Biochemist: How does an antibody grip a largely helical surface where carboxylates lie among aromatic and aliphatic side chains? Burying those acids costs hydration, and something has to repay it. Here the target is a bacterial PCRF domain-containing protein, and the binder is an Fv.

Target: MAAPATVARRIDASLRDLEAEVSFLPQLAAYWPEESETAQVSYMLEWDELMDRLRGLERDYRSGQMTSEQAERYRALLRKLEEALPIIERLGLTRPPVTLQP

Starting Fv: VH: QVQLQESGPGLVAPSQSLSITCTVSGFSLTSHVINWVRQPPGKGLEWLGMIYGGGLTAYNSALKSRLSISKDNSKSQVFLKMNSLHTDDTARYYCARRLFNSFEYWGQGTTVTVSS VL: DIVLTQSPASLSASVGETVTITCRASGNSWSIYAWYQQKQGKSPQLLVYYAERLRDGVPSRFSGSGSGTQYSLKINSLQPDDFGSYYCQHVRNDLFTFGGGTKLEIK

Here is the predicted structure of the unmutated complex.
Amino acid sequence: MAAPATVARRIDASLRDLEAEVSFLPQLAAYWPEESETAQVSYMLEWDELMDRLRGLERDYRSGQMTSEQAERYRALLRKLEEALPIIERLGLTRPPVTLQP
Amino acid sequence: QVQLQESGPGLVAPSQSLSITCTVSGFSLTSHVINWVRQPPGKGLEWLGMIYGGGLTAYNSALKSRLSISKDNSKSQVFLKMNSLHTDDTARYYCARRLFNSFEYWGQGTTVTVSS
Amino acid sequence: DIVLTQSPASLSASVGETVTITCRASGNSWSIYAWYQQKQGKSPQLLVYYAERLRDGVPSRFSGSGSGTQYSLKINSLQPDDFGSYYCQHVRNDLFTFGGGTKLEIK
């Protein structure tokens, strides 16, 4: 059963932001050694916030709050996250706190 | 809903100090970076500085000696102070929340006129 | 400090035309780019981030591109709502700089 419009917009926004940041990780890895410590810590904190939103997406997925299109985007996102694990680990970013192979 | 709103003095005399408050809602200041940007009338955008979730600050090097950014996390407020004003500091002042490497959420801005 | 040179500073164009705005950084360091639209009397709005990704709700006739120190915003088939000012922005080490802006006016 699809969620109300407010919840649907939150799901779309979280998918959008996660998709963008995960796609950027290879470029970030190239710049990372040249970033200041303050910039690195700031990115890590924003990444942690993004990981909290990812926990929310997992709950939305398991509870049937996603449309078919959103669920397919979510599954594709999980595959991209799994592929990015080596970069995430190397940069010291929080590992995705969800099941990557649902 | 993420919202930011600036509140400032409107008119200030030269050589005095400017104080502007950015009040935020819909998120915590402890986990987000707030930036200040100004725009003189008919001119472009100028980044002024930022305050991190942990309280560290960074500033536009050209203005650093006159700027101070601070916050009160419990009141959801960020403060911009600028000393030694002159008429070139007349501008609309914005606060904005950073989304990683860009500014997705902006306040409406508040106009400050520096005039005798 | 990095200087962003944005060109042209102003541009007159007709509805239906295609325009391109450019942004060039001084120096040889890496940078991350975004583009903003500002309609008269309003706050800036993010259009493009990470050089080429459109924010949700931005029409596909907008596109960002570029690499190294030179980046472009292209607007195909101009609409009346597209007139206003456009700014590029870059960031390095959490230090932000805006280009000088491009005022896009109806011819």
């Amino acid at each position: 059963m699809a969620a109300p419009a407010t919840v649907a917009r939150r799901i779309d926004a979280s998918l959008r932001d996660l998709e963008a940041e995960v796609s950027f990780l290879p470029q970030l890895a190239a710049y990372w050694p040249e970033e200041s410590e303050t910039a690195q810590v700031s990115y890590m904190l924003e990444w942690d916030e993004l990981m909290d939103r990812l926990r929310g997406l997992e709950r939305d997925y398991r509870s049937g709050q996603m449309t078919s299109e959103q669920a397919e985007r979510y599954r594709a996102l999980l595959r991209k996250l799994e592929e990015a694990l080596p970069i995430i680990e190397r940069l010291g970013l929080t590992r995705p706190p969800v099941t990557l192979q649902p | 809903q993420v919202q930011l709103q600036e509140s400032g003095p409107g008119l200030v005399a030269p050589s005095q100090s400017l104080s502007i408050t950015c009040t935020v809602s819909g998120f915590s200041l402890t986990s987000h970076v707030i930036n200040w940007v100004r725009q003189p009338p008919g001119k472009g955008l100028e980044w002024l500085g930022m305050i991190y979730g942990g309280g560290l600050t960074a500033y536009n090097s050209a203005l650093k000696s006159r700027l101070s950014i601070s916050k009160d996390n419990s009141k959801s407020q960020v403060f911009l102070k600028m000393n030694s004003l002159h008429t070139d500091d007349t501008a609309r002042y914005y606060c904005a929340r950073r989304l990683f490497n860009s500014f997705e959420y902006w306040g409406q801005g508040t106009t400050v006129t520096v005039s005798s | 400090d990095i200087v962003l040179t944005q060109s042209p500073a102003s541009l007159s164009a007709s509805v239906g035309e295609t325009v391109t705005i450019t942004c060039r950084a001084s120096g040889n360091s890496w940078s991350i780019y975004a583009w903003y639209q500002q309609k008269q009397g309003k706050s800036p709005q993010l259009l493009v981030y990470y050089a080429e990704r459109l924010r949700d709700g931005v029409p596909s006739r907008f596109s960002g591109s570029g690499s190294g120190t030179q980046y472009s915003l292209k607007i195909n088939s101009l609409q009346p709502d597209d007139f206003g000012s456009y700014y590029c922005q870059h960031v390095r080490n959490d230090l932000f700089t805006f280009g000088g802006g491009t005022k896009l006016e109806i011819k």

Structural biologist: The structures and effects we discuss are model predictions, untested by experiment. Numbering is sequential along each chain, with binder residues marked VH or VL. Each step is compared with the baseline, the best design so far, and only improvements carry forward.

Biochemist: VL Trp30 in CDR-L1 rests against target Tyr31. What would you expect VL Trp30→Gly to do to binding?

Structural biologist: Probably weaken it greatly. No reliable pose emerges. Glycine removes the aromatic contact and loosens the backbone, which this starting interface may be unable to absorb.

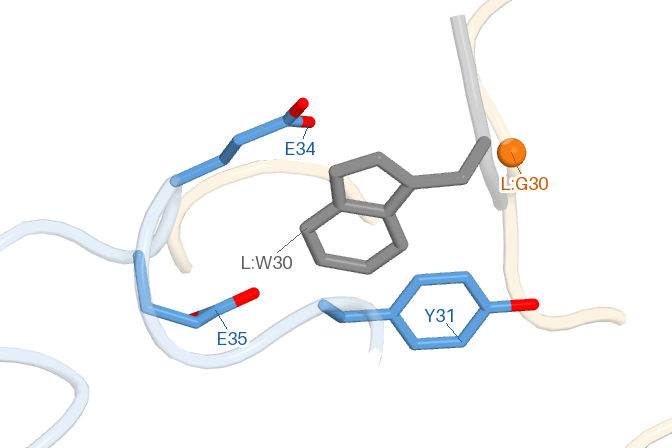
VL Trp30→Gly, overlaid on the earlier pose near target Tyr31, Glu34 and Glu35, with the old side chain gray, the new residue orange and target residues blue. Throughout, dashed lines are the polar contacts of just the one model drawn; the text counts only contacts that most of the models share.

Biochemist: VL Ile32 contacts target Phe24 and Tyr31. Does binding survive VL Ile32→Leu intact?

Structural biologist: No, it is predicted to weaken. Leucine reaches the same rings, so the contacts don't explain it. Branching farther from the backbone may fit less well.

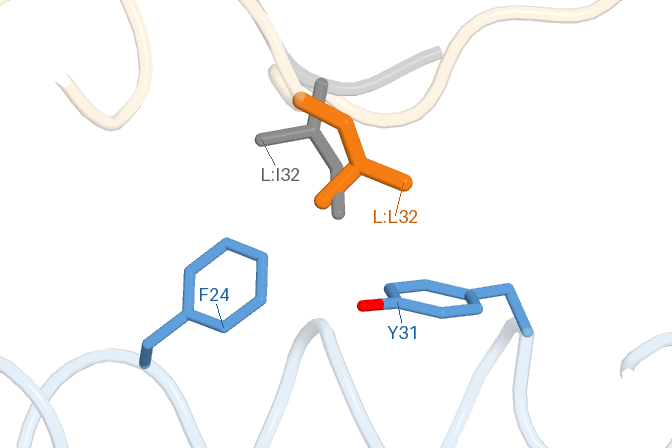
VL Ile32→Leu beside target Phe24 and Tyr31.

Biochemist: VL Arg53 lies against target Ala20, and VL Asn93 hydrogen-bonds to the backbone of target Ser36. Does VL Arg53→Asn + VL Asn93→Tyr bind less well than the baseline?

Structural biologist: Yes, far less well in the model, with no convincing pose. Losing a positive charge or crowding the target's loop could each be responsible.

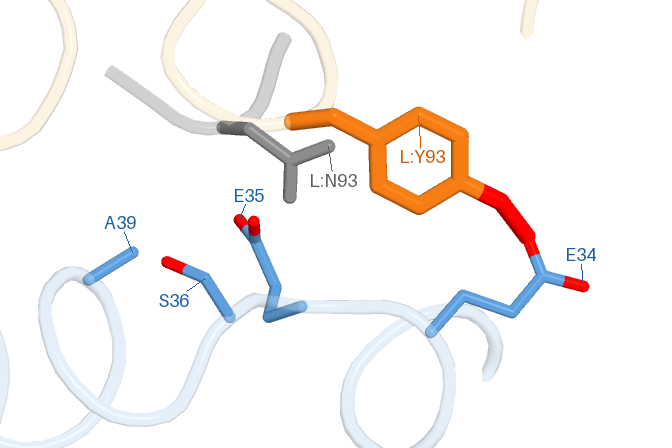
VL Asn93→Tyr near target Glu34, Glu35, Ser36 and Ala39.

Biochemist: VH Arg98 in CDR-H3 pairs with target Glu46 and hydrogen-bonds to target Ser42. Say we engineer VH Arg98→Lys. Gain, loss, or no real change?

Structural biologist: A predicted gain, making this the new baseline. Lysine keeps the salt bridge and gives up the hydrogen bond. Its smaller charged tip may sit more comfortably against the carboxylate.

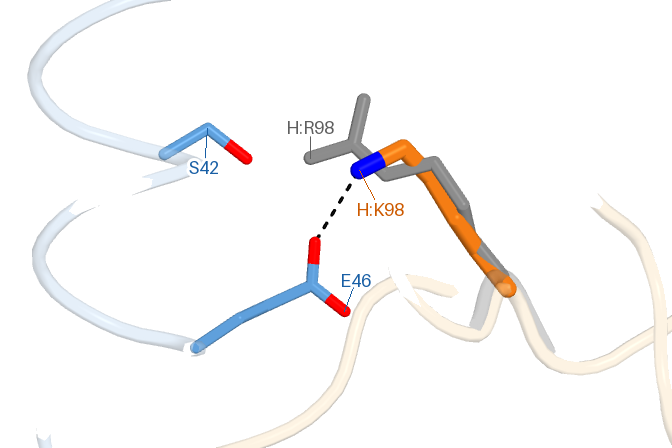
VH Arg98→Lys with target Ser42 and Glu46.

Biochemist: VL Asp56 forms a salt bridge with target Arg16, and VL Arg53 still touches target Ala20. Is VL Arg53→Thr + VL Asp56→Glu harmful or helpful?

Structural biologist: Harmful, by the prediction. The threonine contacts target Arg16 and Ala20. The longer acid keeps its bridge but approaches target Asp12, and VL Arg55 loses a bridge to target Asp17. Poorer charge matching is plausible, though neither substitution is isolated.

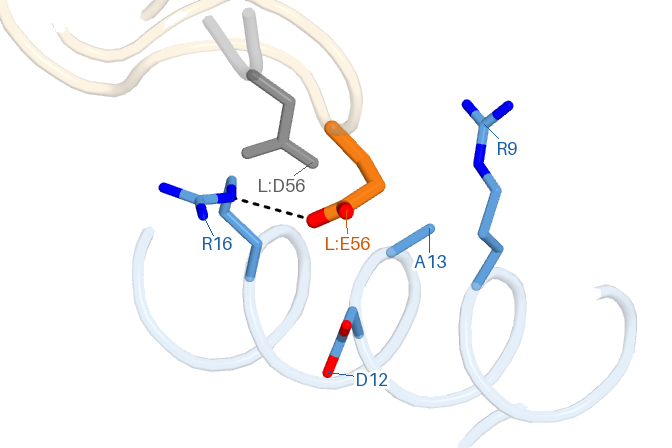
VL Asp56→Glu near target Arg9, Asp12, Ala13 and Arg16.

Biochemist: VH Phe100 nestles among target Glu21, Tyr43, Glu46, Trp47 and Leu50, its backbone hydrogen-bonding to Glu46. What do you anticipate from VH Phe100→Lys?

Structural biologist: A steep predicted decline, with no dependable pose. Despite the acids, this pocket probably wants a nonpolar ring, and burying an ammonium group is expensive.

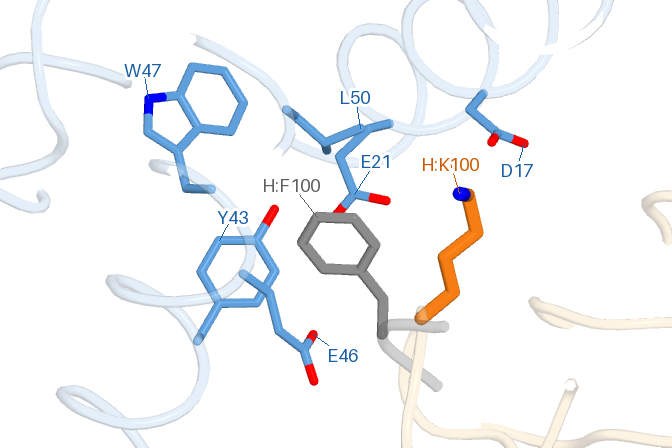
VH Phe100→Lys amid target Glu21, Tyr43, Glu46, Trp47 and Leu50.

Biochemist: Back to VL Arg53, against target Ala20. What should VL Arg53→Glu alone do to binding?

Structural biologist: Probably weaken it severely. The glutamate only grazes target Arg16. Target Ala20 sits between Glu19 and Glu21, so a positive side chain likely suits this neighbourhood far better than another acid.

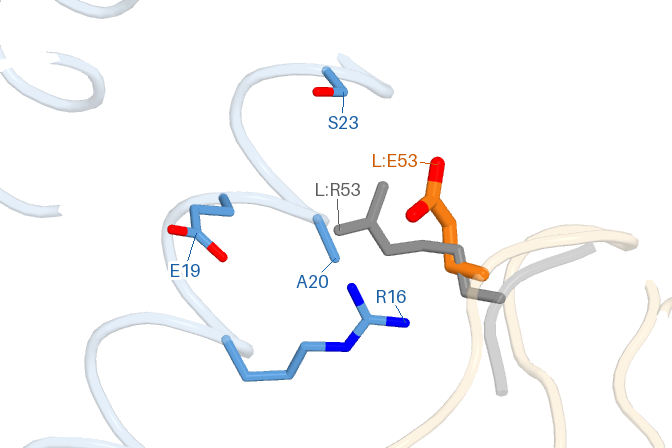
VL Arg53→Glu near target Arg16, Glu19, Ala20 and Ser23.

Biochemist: VH Phe100 fills its pocket, and VL Asn93 hydrogen-bonds along target Glu35 and Ser36. Does binding survive VH Phe100→His + VL Asn93→Arg?

Structural biologist: No, the model has it weakening sharply. Histidine hydrogen-bonds to target Asp17 and Glu21, leaving the hydrophobic residues behind, while arginine bridges to target Glu34. I suspect the vacated pocket, but both substitutions may contribute.

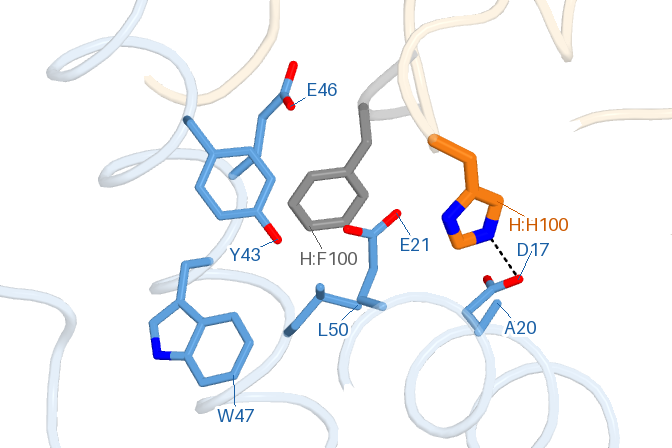
VH Phe100→His with target Asp17, Glu21, Tyr43, Trp47 and Leu50.

Biochemist: VH Tyr52 in CDR-H2 leans on target Thr38 and Ser42, while VH Ser102 has no lasting contact. Does VH Tyr52→His + VH Ser102→Arg bind less well than the baseline?

Structural biologist: No, it is predicted to bind better, and both carry forward. Histidine hydrogen-bonds to target Ser42, and arginine bridges target Asp17 and Glu21, although VL Arg55 lets go of Asp17. Compensating neighbouring acids with one guanidinium looks favorable, but the credit belongs to the pair.

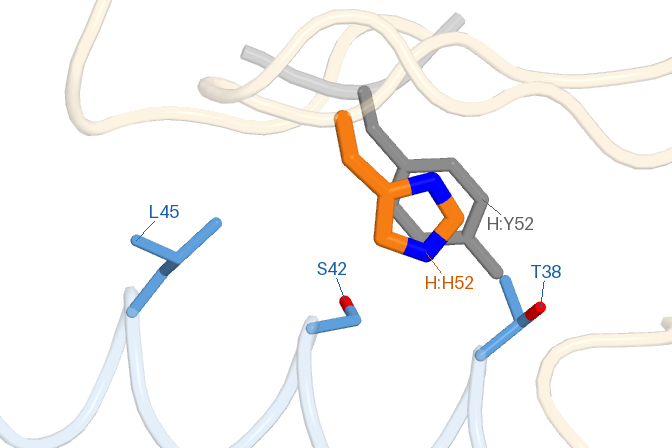
VH Tyr52→His beside target Thr38, Ser42 and Leu45.

Biochemist: Framework residue VL Tyr49 brushes target Arg16 and Ala20. VL Tyr50 covers target Phe24 and hydrogen-bonds to Glu21. Gain, loss, or no real change for VL Tyr49→Arg + VL Tyr50→His?

Structural biologist: A computed loss. Arginine touches target Ala20, and histidine keeps Phe24 but misses Glu21. VH Arg102 also loses target Asp17, so a disrupted polar network may be the cost.

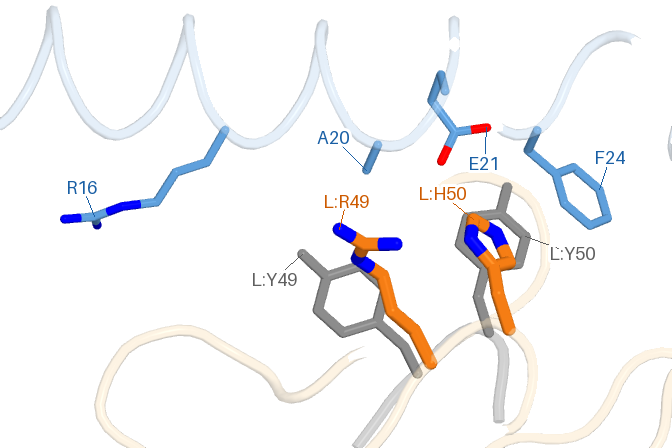
VL Tyr49→Arg + VL Tyr50→His near target Arg16, Ala20, Glu21 and Phe24.

Biochemist: VH Glu104 sits close to the like-charged target Asp17, and VL Trp30 remains on target Tyr31. Is VH Glu104→Asp + VL Trp30→Gly harmful or helpful?

Structural biologist: Neither; it is predicted to be roughly neutral. Neither new residue holds a contact. Relieving repulsion may offset the missing ring, or the improved baseline may depend less on it. Evidently the same glycine can fare differently in another context.

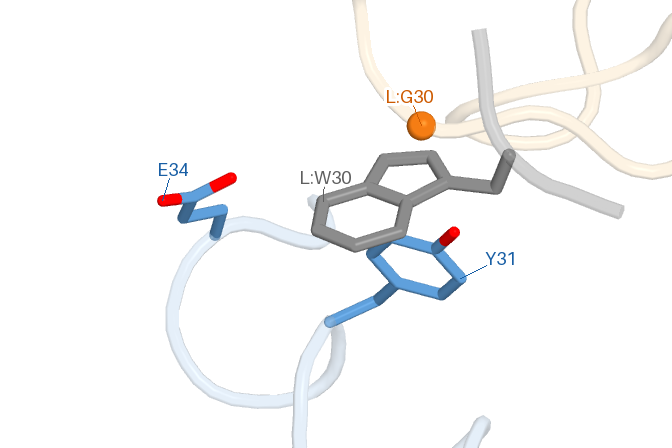
VL Trp30→Gly near target Tyr31 and Glu34.

Biochemist: VH His32 touches target Glu49, and VH Phe100 occupies its pocket. What do you anticipate from VH His32→Arg + VH Phe100→Tyr?

Structural biologist: A modelled decline. Arginine gains a bridge to target Glu49, while tyrosine adds a hydrogen bond to the target's Glu46 backbone but loses Trp47. The hydroxyl may shift the ring unfavorably, though the arginine cannot be cleared.

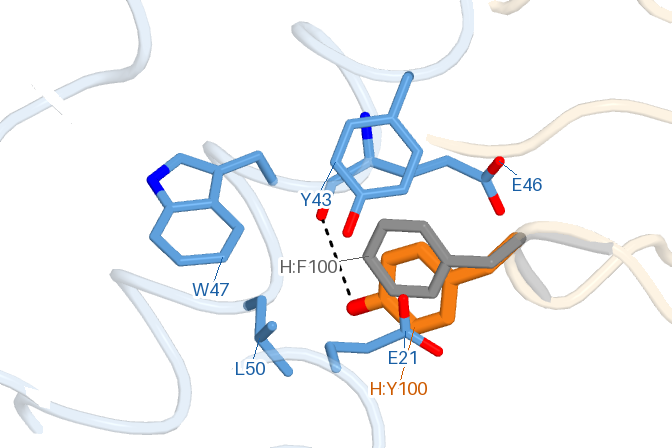
VH Phe100→Tyr among target Glu21, Tyr43, Glu46, Trp47 and Leu50.

Biochemist: VH Val33 contacts target Glu46, and VH Leu99 skims target Asp17, Glu46 and Arg53. What would VH Val33→Asp + VH Leu99→Tyr do to binding?

Structural biologist: Probably nothing. Aspartate hydrogen-bonds to target Ser42, while tyrosine lies on target Asp17 and hydrogen-bonds to its Glu49 and Arg53. Those bonds may merely replace bonds to water.

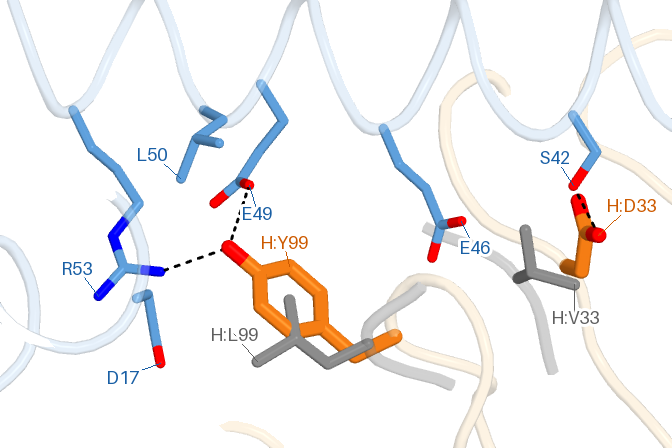
VH Val33→Asp + VH Leu99→Tyr with target Asp17, Ser42, Glu46, Glu49 and Arg53.

Biochemist: VL Tyr50 engages target Glu21 and Phe24, and VL Asp56 pairs with target Arg16. Does binding survive VL Tyr50→Gln + VL Asp56→Asn?

Structural biologist: Yes, essentially intact in the prediction. Glutamine preserves the Phe24 contact and Glu21 hydrogen bond, adding one to the target's Ala20 backbone. Asparagine touches target Arg16 without a salt bridge. Neither the ring nor that charge seems indispensable.

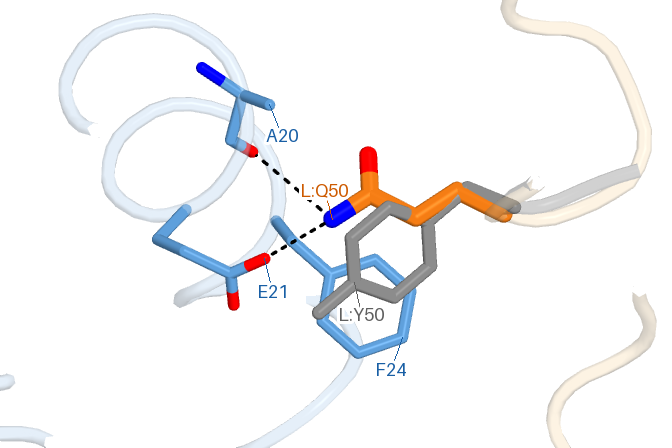
VL Tyr50→Gln beside target Ala20, Glu21 and Phe24.

Biochemist: VH Phe100 sits against target Tyr43, Trp47 and Leu50. Does VH Phe100→Trp bind less well than the baseline?

Structural biologist: Yes, less well as modelled. The indole keeps the pocket contacts and hydrogen-bonds to target Glu21, but VH His32 and VH Val33 lose their contacts, and VH Arg102 loses target Asp17. The larger ring may push its neighbours away.

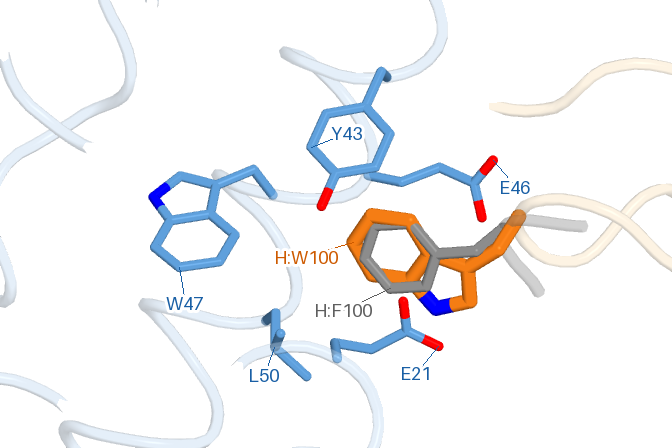
VH Phe100→Trp among target Glu21, Tyr43, Glu46, Trp47 and Leu50.

Biochemist: VH Arg102 bridges target Asp17 and Glu21. Say we make VH Arg102→Asp. Gain, loss, or no real change?

Structural biologist: A predicted loss. Aspartate makes no stable contact, and VL Arg55 returns to target Asp17 while nearing the like-charged Arg16. This suggests the acidic pair prefers a positive partner here.

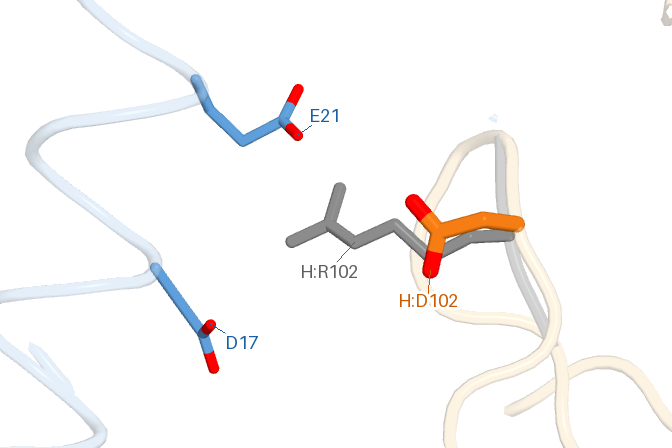
VH Arg102→Asp near target Asp17 and Glu21.

Biochemist: VH Leu99 only skims target Asp17, Glu46 and Arg53. Is VH Leu99→Tyr alone harmful or helpful?

Structural biologist: Neither, according to the model. Tyrosine again lies on target Asp17 and hydrogen-bonds to target Arg53, perhaps just repaying desolvation. That implies the earlier VH Val33→Asp is roughly neutral too.

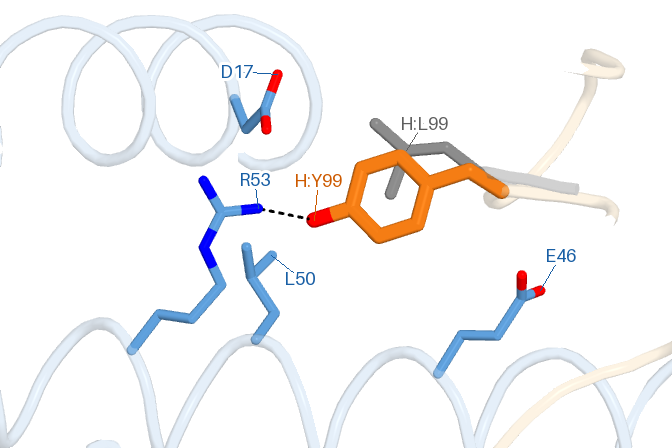
VH Leu99→Tyr near target Asp17, Glu46, Leu50 and Arg53.

Biochemist: VH Gly53 scarcely reaches target Leu45, and VL Ile32 contacts target Phe24 and Tyr31. What do you anticipate from VH Gly53→Leu + VL Ile32→Pro?

Structural biologist: A predicted improvement, and both stay. Leucine settles against target Leu45 and Glu49, while proline retains both aromatic contacts. Added nonpolar burial and a stiffer CDR-L1 are plausible reasons, but their shares are unknown.

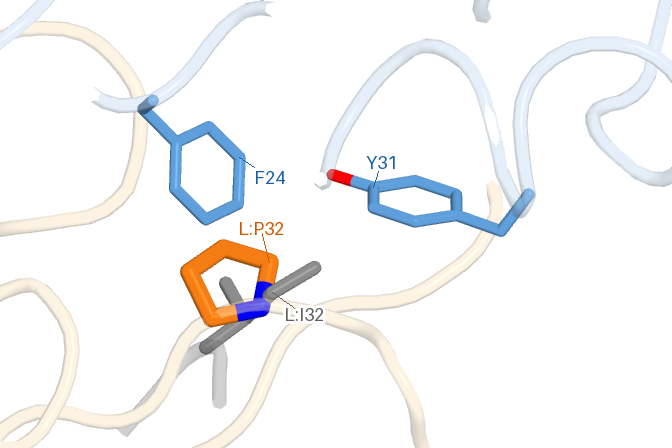
VL Ile32→Pro beside target Phe24 and Tyr31.

Biochemist: Which design is best overall?

Structural biologist: That one, carrying VH Tyr52→His + VH Gly53→Leu + VH Arg98→Lys + VH Ser102→Arg + VL Ile32→Pro. It is predicted to bind far better than the start, with a confidently modelled interface.

Final Fv: VH: QVQLQESGPGLVAPSQSLSITCTVSGFSLTSHVINWVRQPPGKGLEWLGMIHLGGLTAYNSALKSRLSISKDNSKSQVFLKMNSLHTDDTARYYCARKLFNRFEYWGQGTTVTVSS VL: DIVLTQSPASLSASVGETVTITCRASGNSWSPYAWYQQKQGKSPQLLVYYAERLRDGVPSRFSGSGSGTQYSLKINSLQPDDFGSYYCQHVRNDLFTFGGGTKLEIK

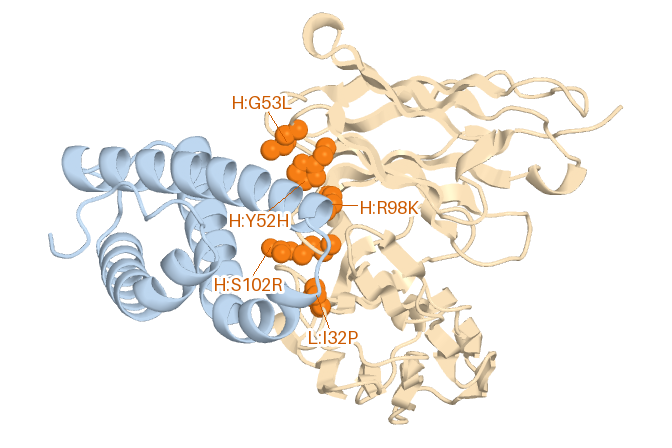
The final complex, with the target pale blue, the binder pale orange and side chains that differ from the start as orange spheres.

Biochemist: So what does this target want from a binder?

Structural biologist: The predictions favor a phenylalanine anchor at VH 100, against target Tyr43, Trp47 and Leu50, with positive charges nearby: lysine at VH 98 for target Glu46, arginine at VH 102 for target Asp17 and Glu21, and arginine at VL 53 over target Ala20.

With evidence only from paired substitutions, they also favor histidine at VH 52 for target Ser42, leucine at VH 53 for target Leu45, and proline at VL 32 for target Phe24 and Tyr31. VL 50 seems to want a hydrogen-bond donor that reaches target Glu21, and VL Trp30 matters in some contexts.

They argue against acids at VL 53 or VH 102, leucine at VL 32, and polar or larger replacements for the anchor. Extra hydrogen bonds or salt bridges offer little predicted benefit when they come at the expense of that central fit.